Substitutions in a minibinder for a plant phosphotransfer protein

Our target is a histidine-containing phosphotransfer protein from Caryophyllales.

Here is its sequence: MDKNQLRQKTAEMKKSLFDQGVLNSYFRNLEYIEAGQPHFVEEMIVTYFSQSALYLDELREALEKYPLDMRTIERLIMKLKGGSATMGAARFNAIVNELCNVFKRGETDRLYDEFQKVKAEHGLLKMQLEPYAELLHMLRDDVPPPLPDEASVSHEDAESTASNDMEE

And here is the starting minibinder: SSDDDSDSEEEKEKKLMKKLLKVFEDVEEEEKLYEKNKKENGDGDDSDDDEIIKVLKYLKKRLAKVIKKFKEFMLN

This is the structural model for those sequences.
């Protein structure tokens, strides 16, 4: 029963992400790949945020140096653009594309402000999409579902948790 | 196995790319099989095979775009 509730919650969260425009149909390509490659969607989400966080920090550093290294800035913007498109992160991708447009127009005085919008939207996307990845993780066959009788175990959890790491 | 560090982030990206490429190759192989079947059936008006071939071509095109975009994310 908990597995069925988990599947329903997972489906409802995904529907909400599409309804809110957080994701577009490009995300469905990742789901198709998972039909032949187990766990692909969760692994992609986890890896995407780990790597994109590093690229954002590198971009921040590049934008704080004078004179600006335009080659490095362009490369990092293109990486963020490619990744957001891969994920089907429609709302975030639109913000990344605006940063890219500002860069291509040579509006260097606006780059840091547009970067701050990208960083903020990245944080929002992470808050929206990482919980979905957690639900996908919990649906793996190797993760046992909680037992329905665990209501009485909550009293025992407080005491038994304290002794679990104690060895002889 | 011998490395205490779990897959590095670069290795995780490469593993994901390999999975993506495998699916792309499987779609290509399936498309070729349906095209071969269409040729062998001779009558030429098998609309079911034509629709399946169209779907496989569309899916292959979408996967090629994913591969391109993921390469942009991975590589300098």
């Amino acid at each position: 029963m908990d597995k069925n509730q988990l599947r329903q919650k997972t489906a409802e969260m995904k529907k909400s992400l599409f309804d809110q425009g957080v994701l577009n149909s490009y995300f469905r390509n990742l789901e198709y790949i998972e039909a032949g490659q187990p766990h692909f969607v969760e692994e992609m989400i986890v890896t995407y945020f780990s790597q994109s966080a590093l690229y954002l920090d590198e971009l921040r550093e590049a934008l704080e140096k004078y004179p600006l290294d335009m080659r490095t800035i362009e490369r990092l913007i293109m990486k963020l653009k490619g990744g957001s498109a891969t994920m089907g992160a429609a709302r975030f991708n639109a913000i990344v594309n605006e940063l890219c447009n500002v860069f291509k127009r040579g509006e260097t005085d606006r780059l840091y402000d547009e970067f701050q919008k990208v960083k903020a939207e990245h944080g929002l996307l992470k808050m929206q999409l990482e919980p979905y990845a957690e639900l996908l993780h919990m649906l793996r066959d190797d993760v046992p579902p909680p037992l329905p009788d665990e209501a009485s175990v909550s009293h025992e959890d407080a005491e038994s948790t304290a002794s679990n790491d104690m060895e002889e | 196995s011998s490395d205490d560090d779990s897959d590095s982030e670069e290795e995780k990206e490469k593993k994901l790319m390999k999975k993506l490429l495998k699916v792309f190759e499987d779609v290509e192989e399936e498309e070729k099989l349906y095209e071969k079947n269409k040729k062998e059936n001779g009558d030429g008006d098998d609309s079911d095979d034509d629709e399946i071939i169209k779907v496989l071509k569309y899916l292959k095109k979408r996967l090629a775009k994913v591969i391109k975009k993921f390469k942009e994310f991975m590589l300098n």

However plausible they look, all the structures and binding effects here are computed, not measured.

We begin with p.Leu63Glu and p.Leu75Gln. Leu63, on the binder's second helix, rests against target Ile33, while Leu75, in the tail, grazes target Lys79. The binder bearing both is predicted to fall far short of the starting design, our incumbent. No reliable pose emerges. Burying a charge against isoleucine is a plausible cause, though we cannot separate the two substitutions.

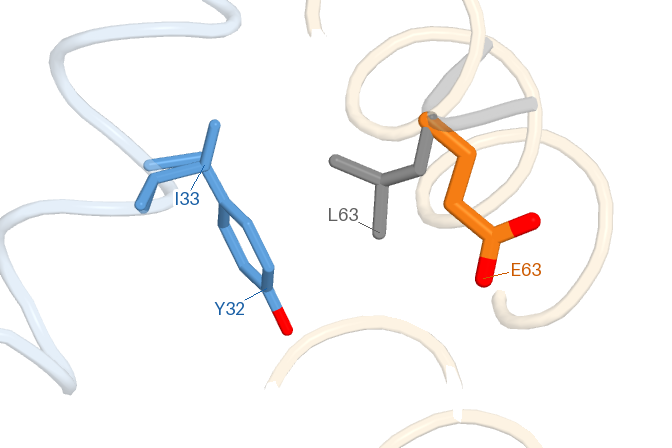
Here p.Leu63Glu is overlaid on the earlier pose by target Tyr32 and Ile33, with the old side chain gray, the new one orange and the target blue. Here and below, any dashes link polar atoms that lie close in one sampled model; the text follows the consensus of the predictions, so the two can differ.

Next come p.Glu13Asn and p.Leu59Val. Glu13, on the first helix, hydrogen-bonds to target Gln51, and Leu59, on the second, leans on target Tyr32. This variant's predicted engagement fades sharply, leaving no dependable pose. Both side chains are shorter, so either may fail to reach its partner.

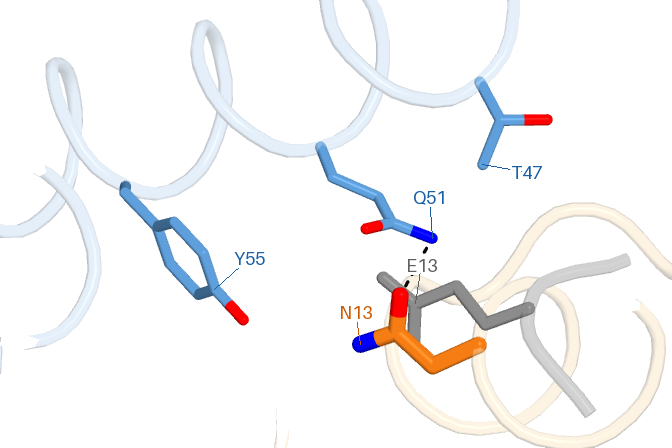
We see p.Glu13Asn with target Thr47, Gln51 and Tyr55.

Now take p.Leu59His alone, replacing that same leucine against target Tyr32. Relative to the incumbent, it is expected to bind far worse. Histidine is more polar than leucine, but without a trustworthy pose the cause stays open.

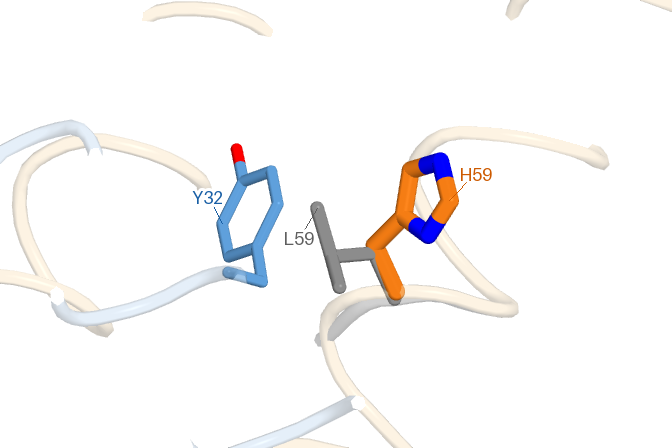
Overlaid on the earlier pose, p.Leu59His appears beside target Tyr32.

Late in the second helix, we have p.Lys69Arg and p.Glu72Arg. Lys69 lies against target Ala85 and Thr86, and Glu72 skims target Met78, Lys79 and Gly82. With this pair included, the binder is predicted to trail the incumbent badly. Its placement is uncertain; perhaps the bulky arginines crowd this surface, or the added positive charge repels target Lys79.

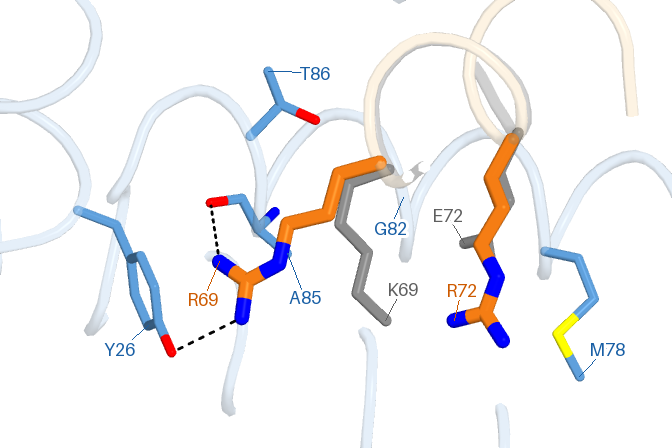
Both p.Lys69Arg and p.Glu72Arg are shown with target Tyr26, Met78, Gly82, Ala85 and Thr86.

On the first helix, p.Glu9Leu replaces a glutamate that hydrogen-bonds to target Ser50 and touches target Gln51. The binder bearing it outperforms the incumbent in the prediction, and takes its place. Leucine nestles against both residues, suggesting that nonpolar contact serves better here than the hydrogen bond. Elsewhere, binder Glu72 gains a backbone hydrogen bond to target Lys79 as Phe73 loses one, and binder Met74 and Leu75 gain them to target Tyr55. Binder Glu13 loses its hydrogen bond, and Lys69 eases off target Thr86.

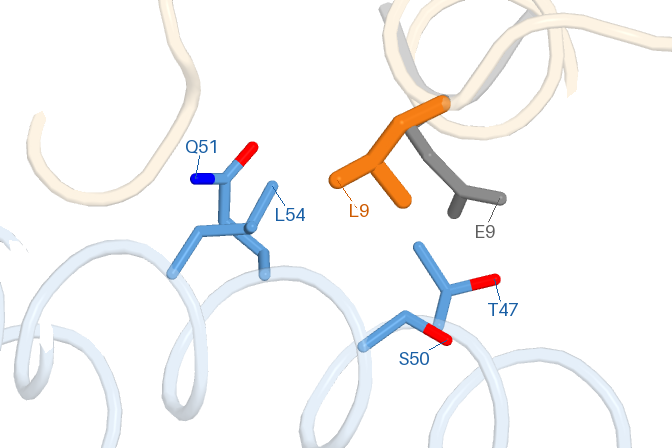
Target Thr47, Ser50, Gln51 and Leu54 are drawn around p.Glu9Leu.

Keeping Leu9, we turn to p.Lys65Val, where a second-helix lysine just brushes target Tyr26. Modelled engagement drops steeply. Yet valine sits against Tyr26, and binder Lys69 regains target Thr86, so the contacts do not explain it. Valine's low helix propensity might.

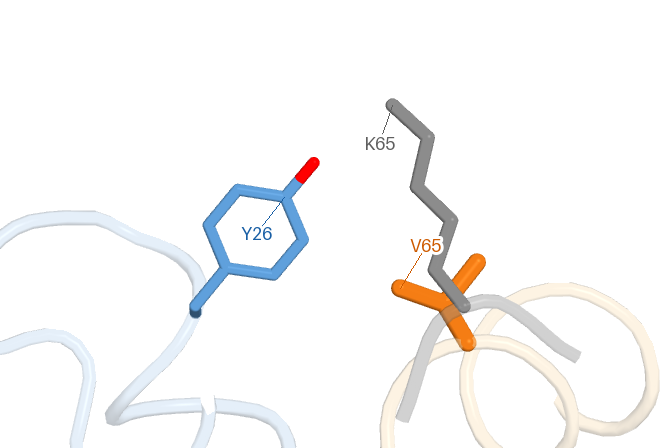
This is p.Lys65Val beside target Tyr26.

The next variant combines p.Leu9Phe and p.Leu16Tyr on the first helix. Leu9 meets target Ser50 and Gln51, while Leu16 sits among target Phe40, Glu43, Met44 and Thr47. Relative to the incumbent, predicted binding is much worse, with no convincing pose. Tyrosine may be too large and polar for that enclosed site, although the phenylalanine could also be responsible.

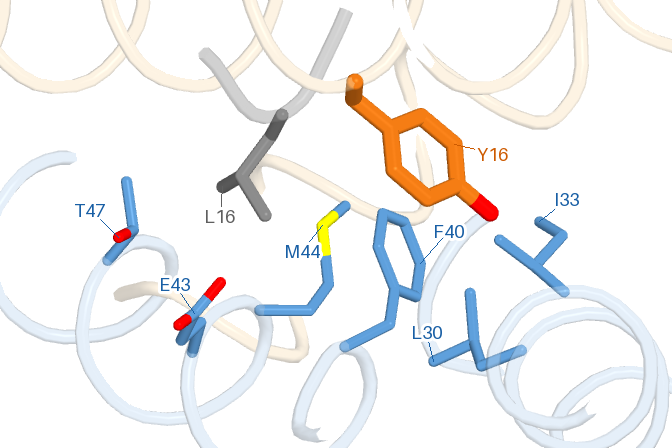
On the earlier pose, p.Leu16Tyr is overlaid among target Leu30, Ile33, Phe40, Glu43, Met44 and Thr47.

Consider p.Phe73Arg, at the end of the second helix. The phenylalanine contacts target Tyr48, Gln51, Ser52, Tyr55 and Gly83. With arginine there, the binder is expected to lag far behind the incumbent. It finds no clear placement, presumably because a flexible, charged chain is a poor replacement for an aromatic ring in this pocket.

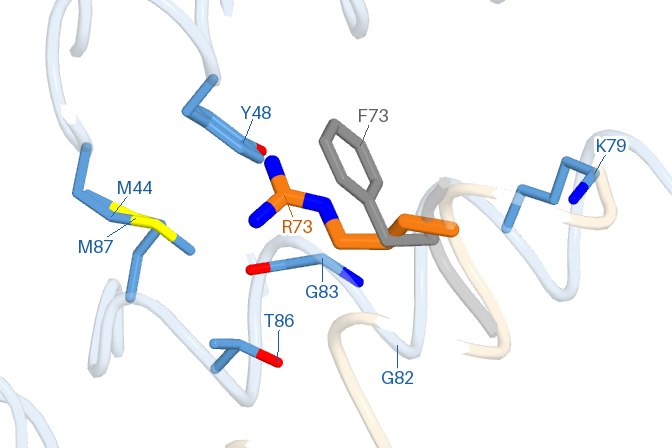
The earlier pose carries an overlay of p.Phe73Arg near target Met44, Tyr48, Lys79, Gly83 and Thr86.

Back on the first helix, p.Glu13His changes a glutamate that still touches target Gln51. The binder bearing it is predicted to underperform the incumbent severely, without a settled pose. The hydrogen bond is already absent in the incumbent, so glutamate's shape or charge may be what matters.

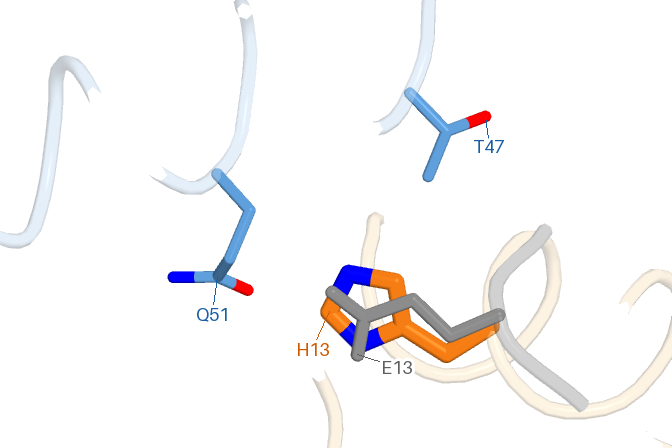
Here p.Glu13His is superimposed on the earlier pose, with target Thr47 and Gln51.

Further along, p.Leu20Val alters a leucine lying against target Ile33 and Phe40. Computed engagement weakens greatly. The binder adopts a different pose, in which valine only grazes target Thr86. Leucine's extra reach probably helps seat the helix on that hydrophobic patch.

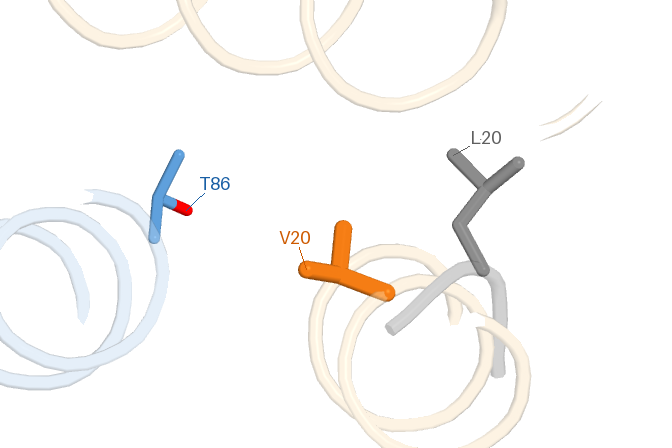
With the old binder laid onto the new pose, p.Leu20Val appears by target Thr86.

Now we have p.Lys69Asn, where the lysine only lightly touches target Gly82 and Thr86. Relative to the incumbent, this variant is predicted to bind better, and we carry it forward. Asparagine fits against target Ala85 and Thr86, with a backbone hydrogen bond to the latter, while binder Glu72 settles onto target Met78 and Gly82. A compact, neutral residue may let the helix approach more closely.

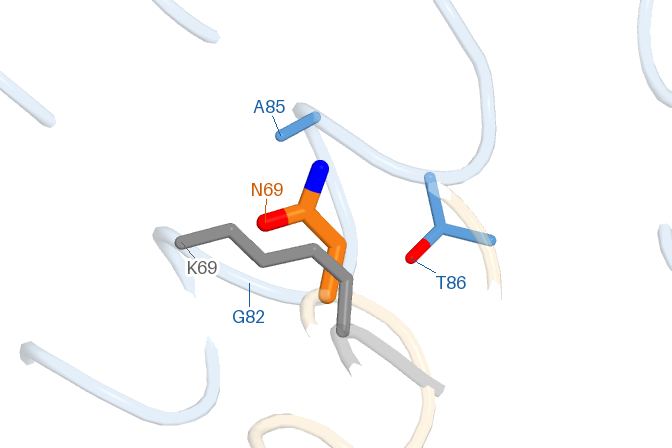
We see p.Lys69Asn with target Gly82, Ala85 and Thr86.

With Leu9 and Asn69 in place, p.Val55Tyr changes a second-helix residue that has no steady target contact. With tyrosine included, the binder is expected to fall well below the incumbent. Tyrosine makes no steady contact either, but the pose changes, so the effect may be indirect, perhaps through the binder's own packing.

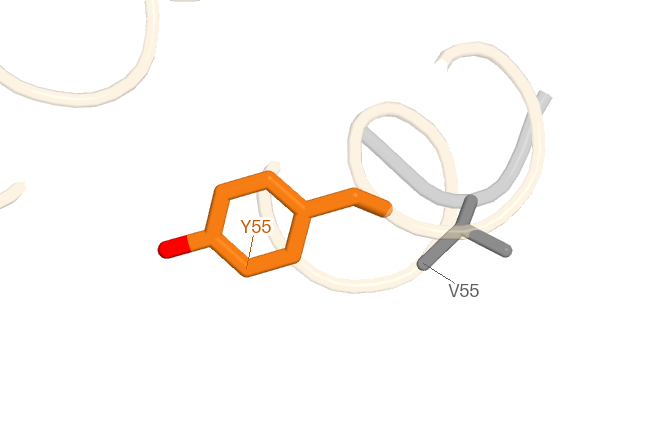
The old binder is laid onto the new pose at p.Val55Tyr, with no target residue close enough to draw.

Then come p.Val23Ile and p.Lys65Glu. Val23, on the first helix, contacts target Tyr32 and Ile33, and Lys65 now rests on target Tyr26. The binder bearing both does far worse than the incumbent in the prediction, and has no reliable pose. Crowding at position 23 or charge reversal at 65 could each account for that.

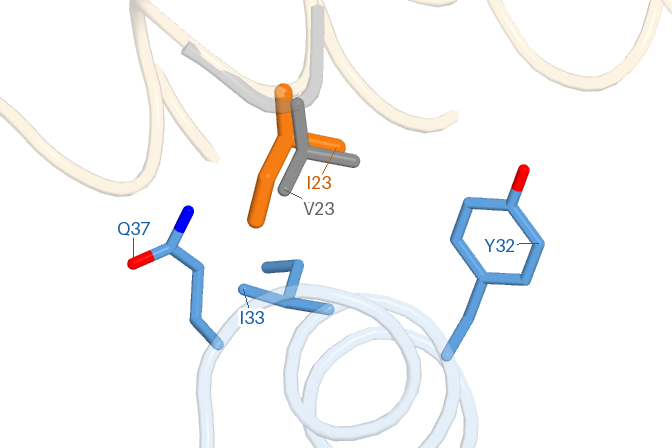
Overlaid on the earlier pose, p.Val23Ile faces target Tyr32, Ile33 and Gln37.

Another variant pairs p.Glu31Leu with p.Leu59His. Glu31, on the first helix, has no lasting target contact, while Leu59 leans on target Tyr32. Predicted engagement strengthens, and this becomes the incumbent. His59 keeps the Tyr32 contact, Leu31 makes no steady contact, and binder Arg62 gains a hydrogen bond to the backbone of target Ser25. Recall that histidine alone fares badly in the starting design. Leu31 or the substitutions already adopted may make it acceptable, but neither new residue can claim the credit alone.

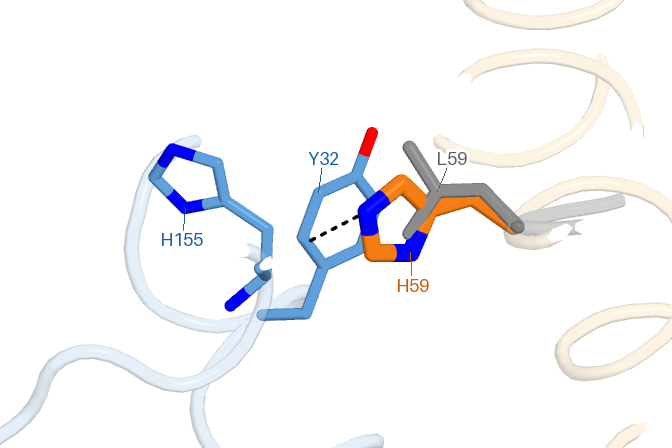
With the old binder laid onto the new pose, p.Leu59His is shown by target Tyr32 and His155.

On that background we have p.Leu56Tyr and p.Lys65Ile, both on the second helix. Leu56 has no steady target partner, and Lys65 touches target Tyr26. Relative to the incumbent, modelled binding is far worse. Tyr56 finds no partner, and Ile65 merely skims target Tyr26 and Asn29. Binder Asn69 loses contact with target Gly82, and Glu72 loses its backbone hydrogen bond to target Lys79. Either substitution might shift the helix.

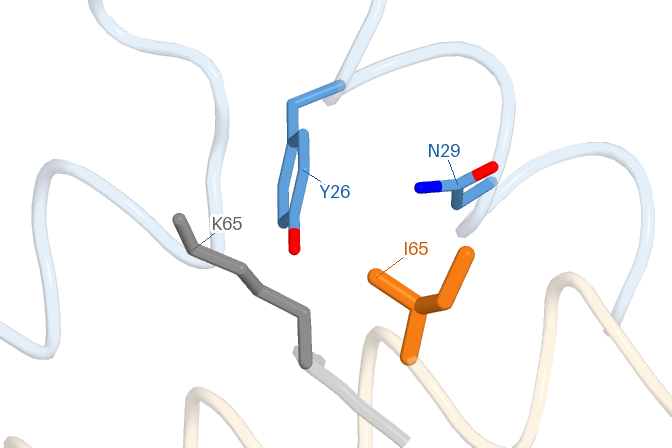
This view shows p.Lys65Ile with target Tyr26 and Asn29.

Also on the second helix, p.Glu51Arg and p.Lys61Arg replace residues without steady target contacts. With these included, the binder is predicted to track the incumbent closely, and the incumbent stays. Neither arginine engages the target consistently, which probably explains the tolerance.

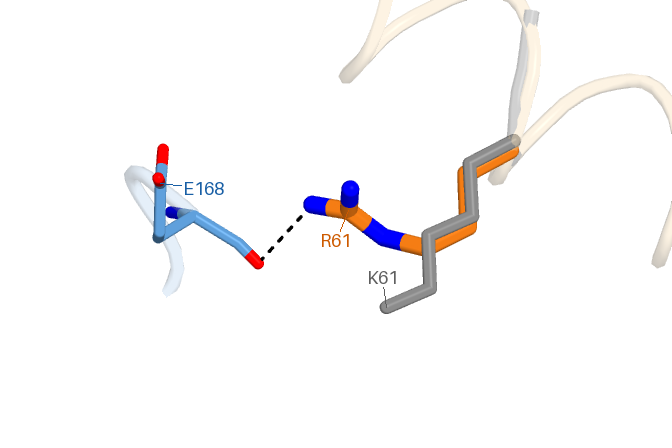
Here p.Lys61Arg is drawn with target Glu168.

Our best design therefore carries p.Glu9Leu, p.Glu31Leu, p.Leu59His and p.Lys69Asn. It is predicted to bind far better than the start, with a confidently modelled interface.

Its sequence is: SSDDDSDSLEEKEKKLMKKLLKVFEDVEEELKLYEKNKKENGDGDDSDDDEIIKVLKYHKKRLAKVIKNFKEFMLN

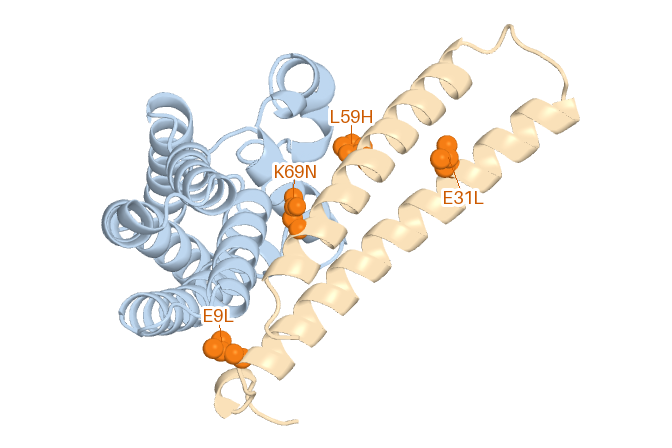
The whole final complex shows the target in pale blue and the binder in pale orange, with substituted side chains as orange spheres.

So what does this target want? The predictions favor a hydrophobic face spanning both binder helices. Leu16 and Phe70 cover the region around target Met44, while Leu20, Val23 and Leu63 gather around target Ile33. The aromatic Phe73 occupies the pocket by target Tyr48 and Tyr55. Polar contacts border this face: binder Lys19 forms a salt bridge with target Glu43, Arg62 hydrogen-bonds to target Ser25 and Asn29, and the binder's end makes backbone hydrogen bonds with target Tyr55 and Lys79.

At the binder's edges, the predictions favor leucine at 9, glutamate at 13, lysine at 65 and a compact asparagine at 69, while histidine at 59 depends on the surrounding sequence. They argue against shortening Leu20, putting arginine at 73, placing valine at 65 or adding a bulky tyrosine at 55. Less certainly, since the evidence comes from paired substitutions, they also discourage a charge at 63 and larger side chains at 16 and 23.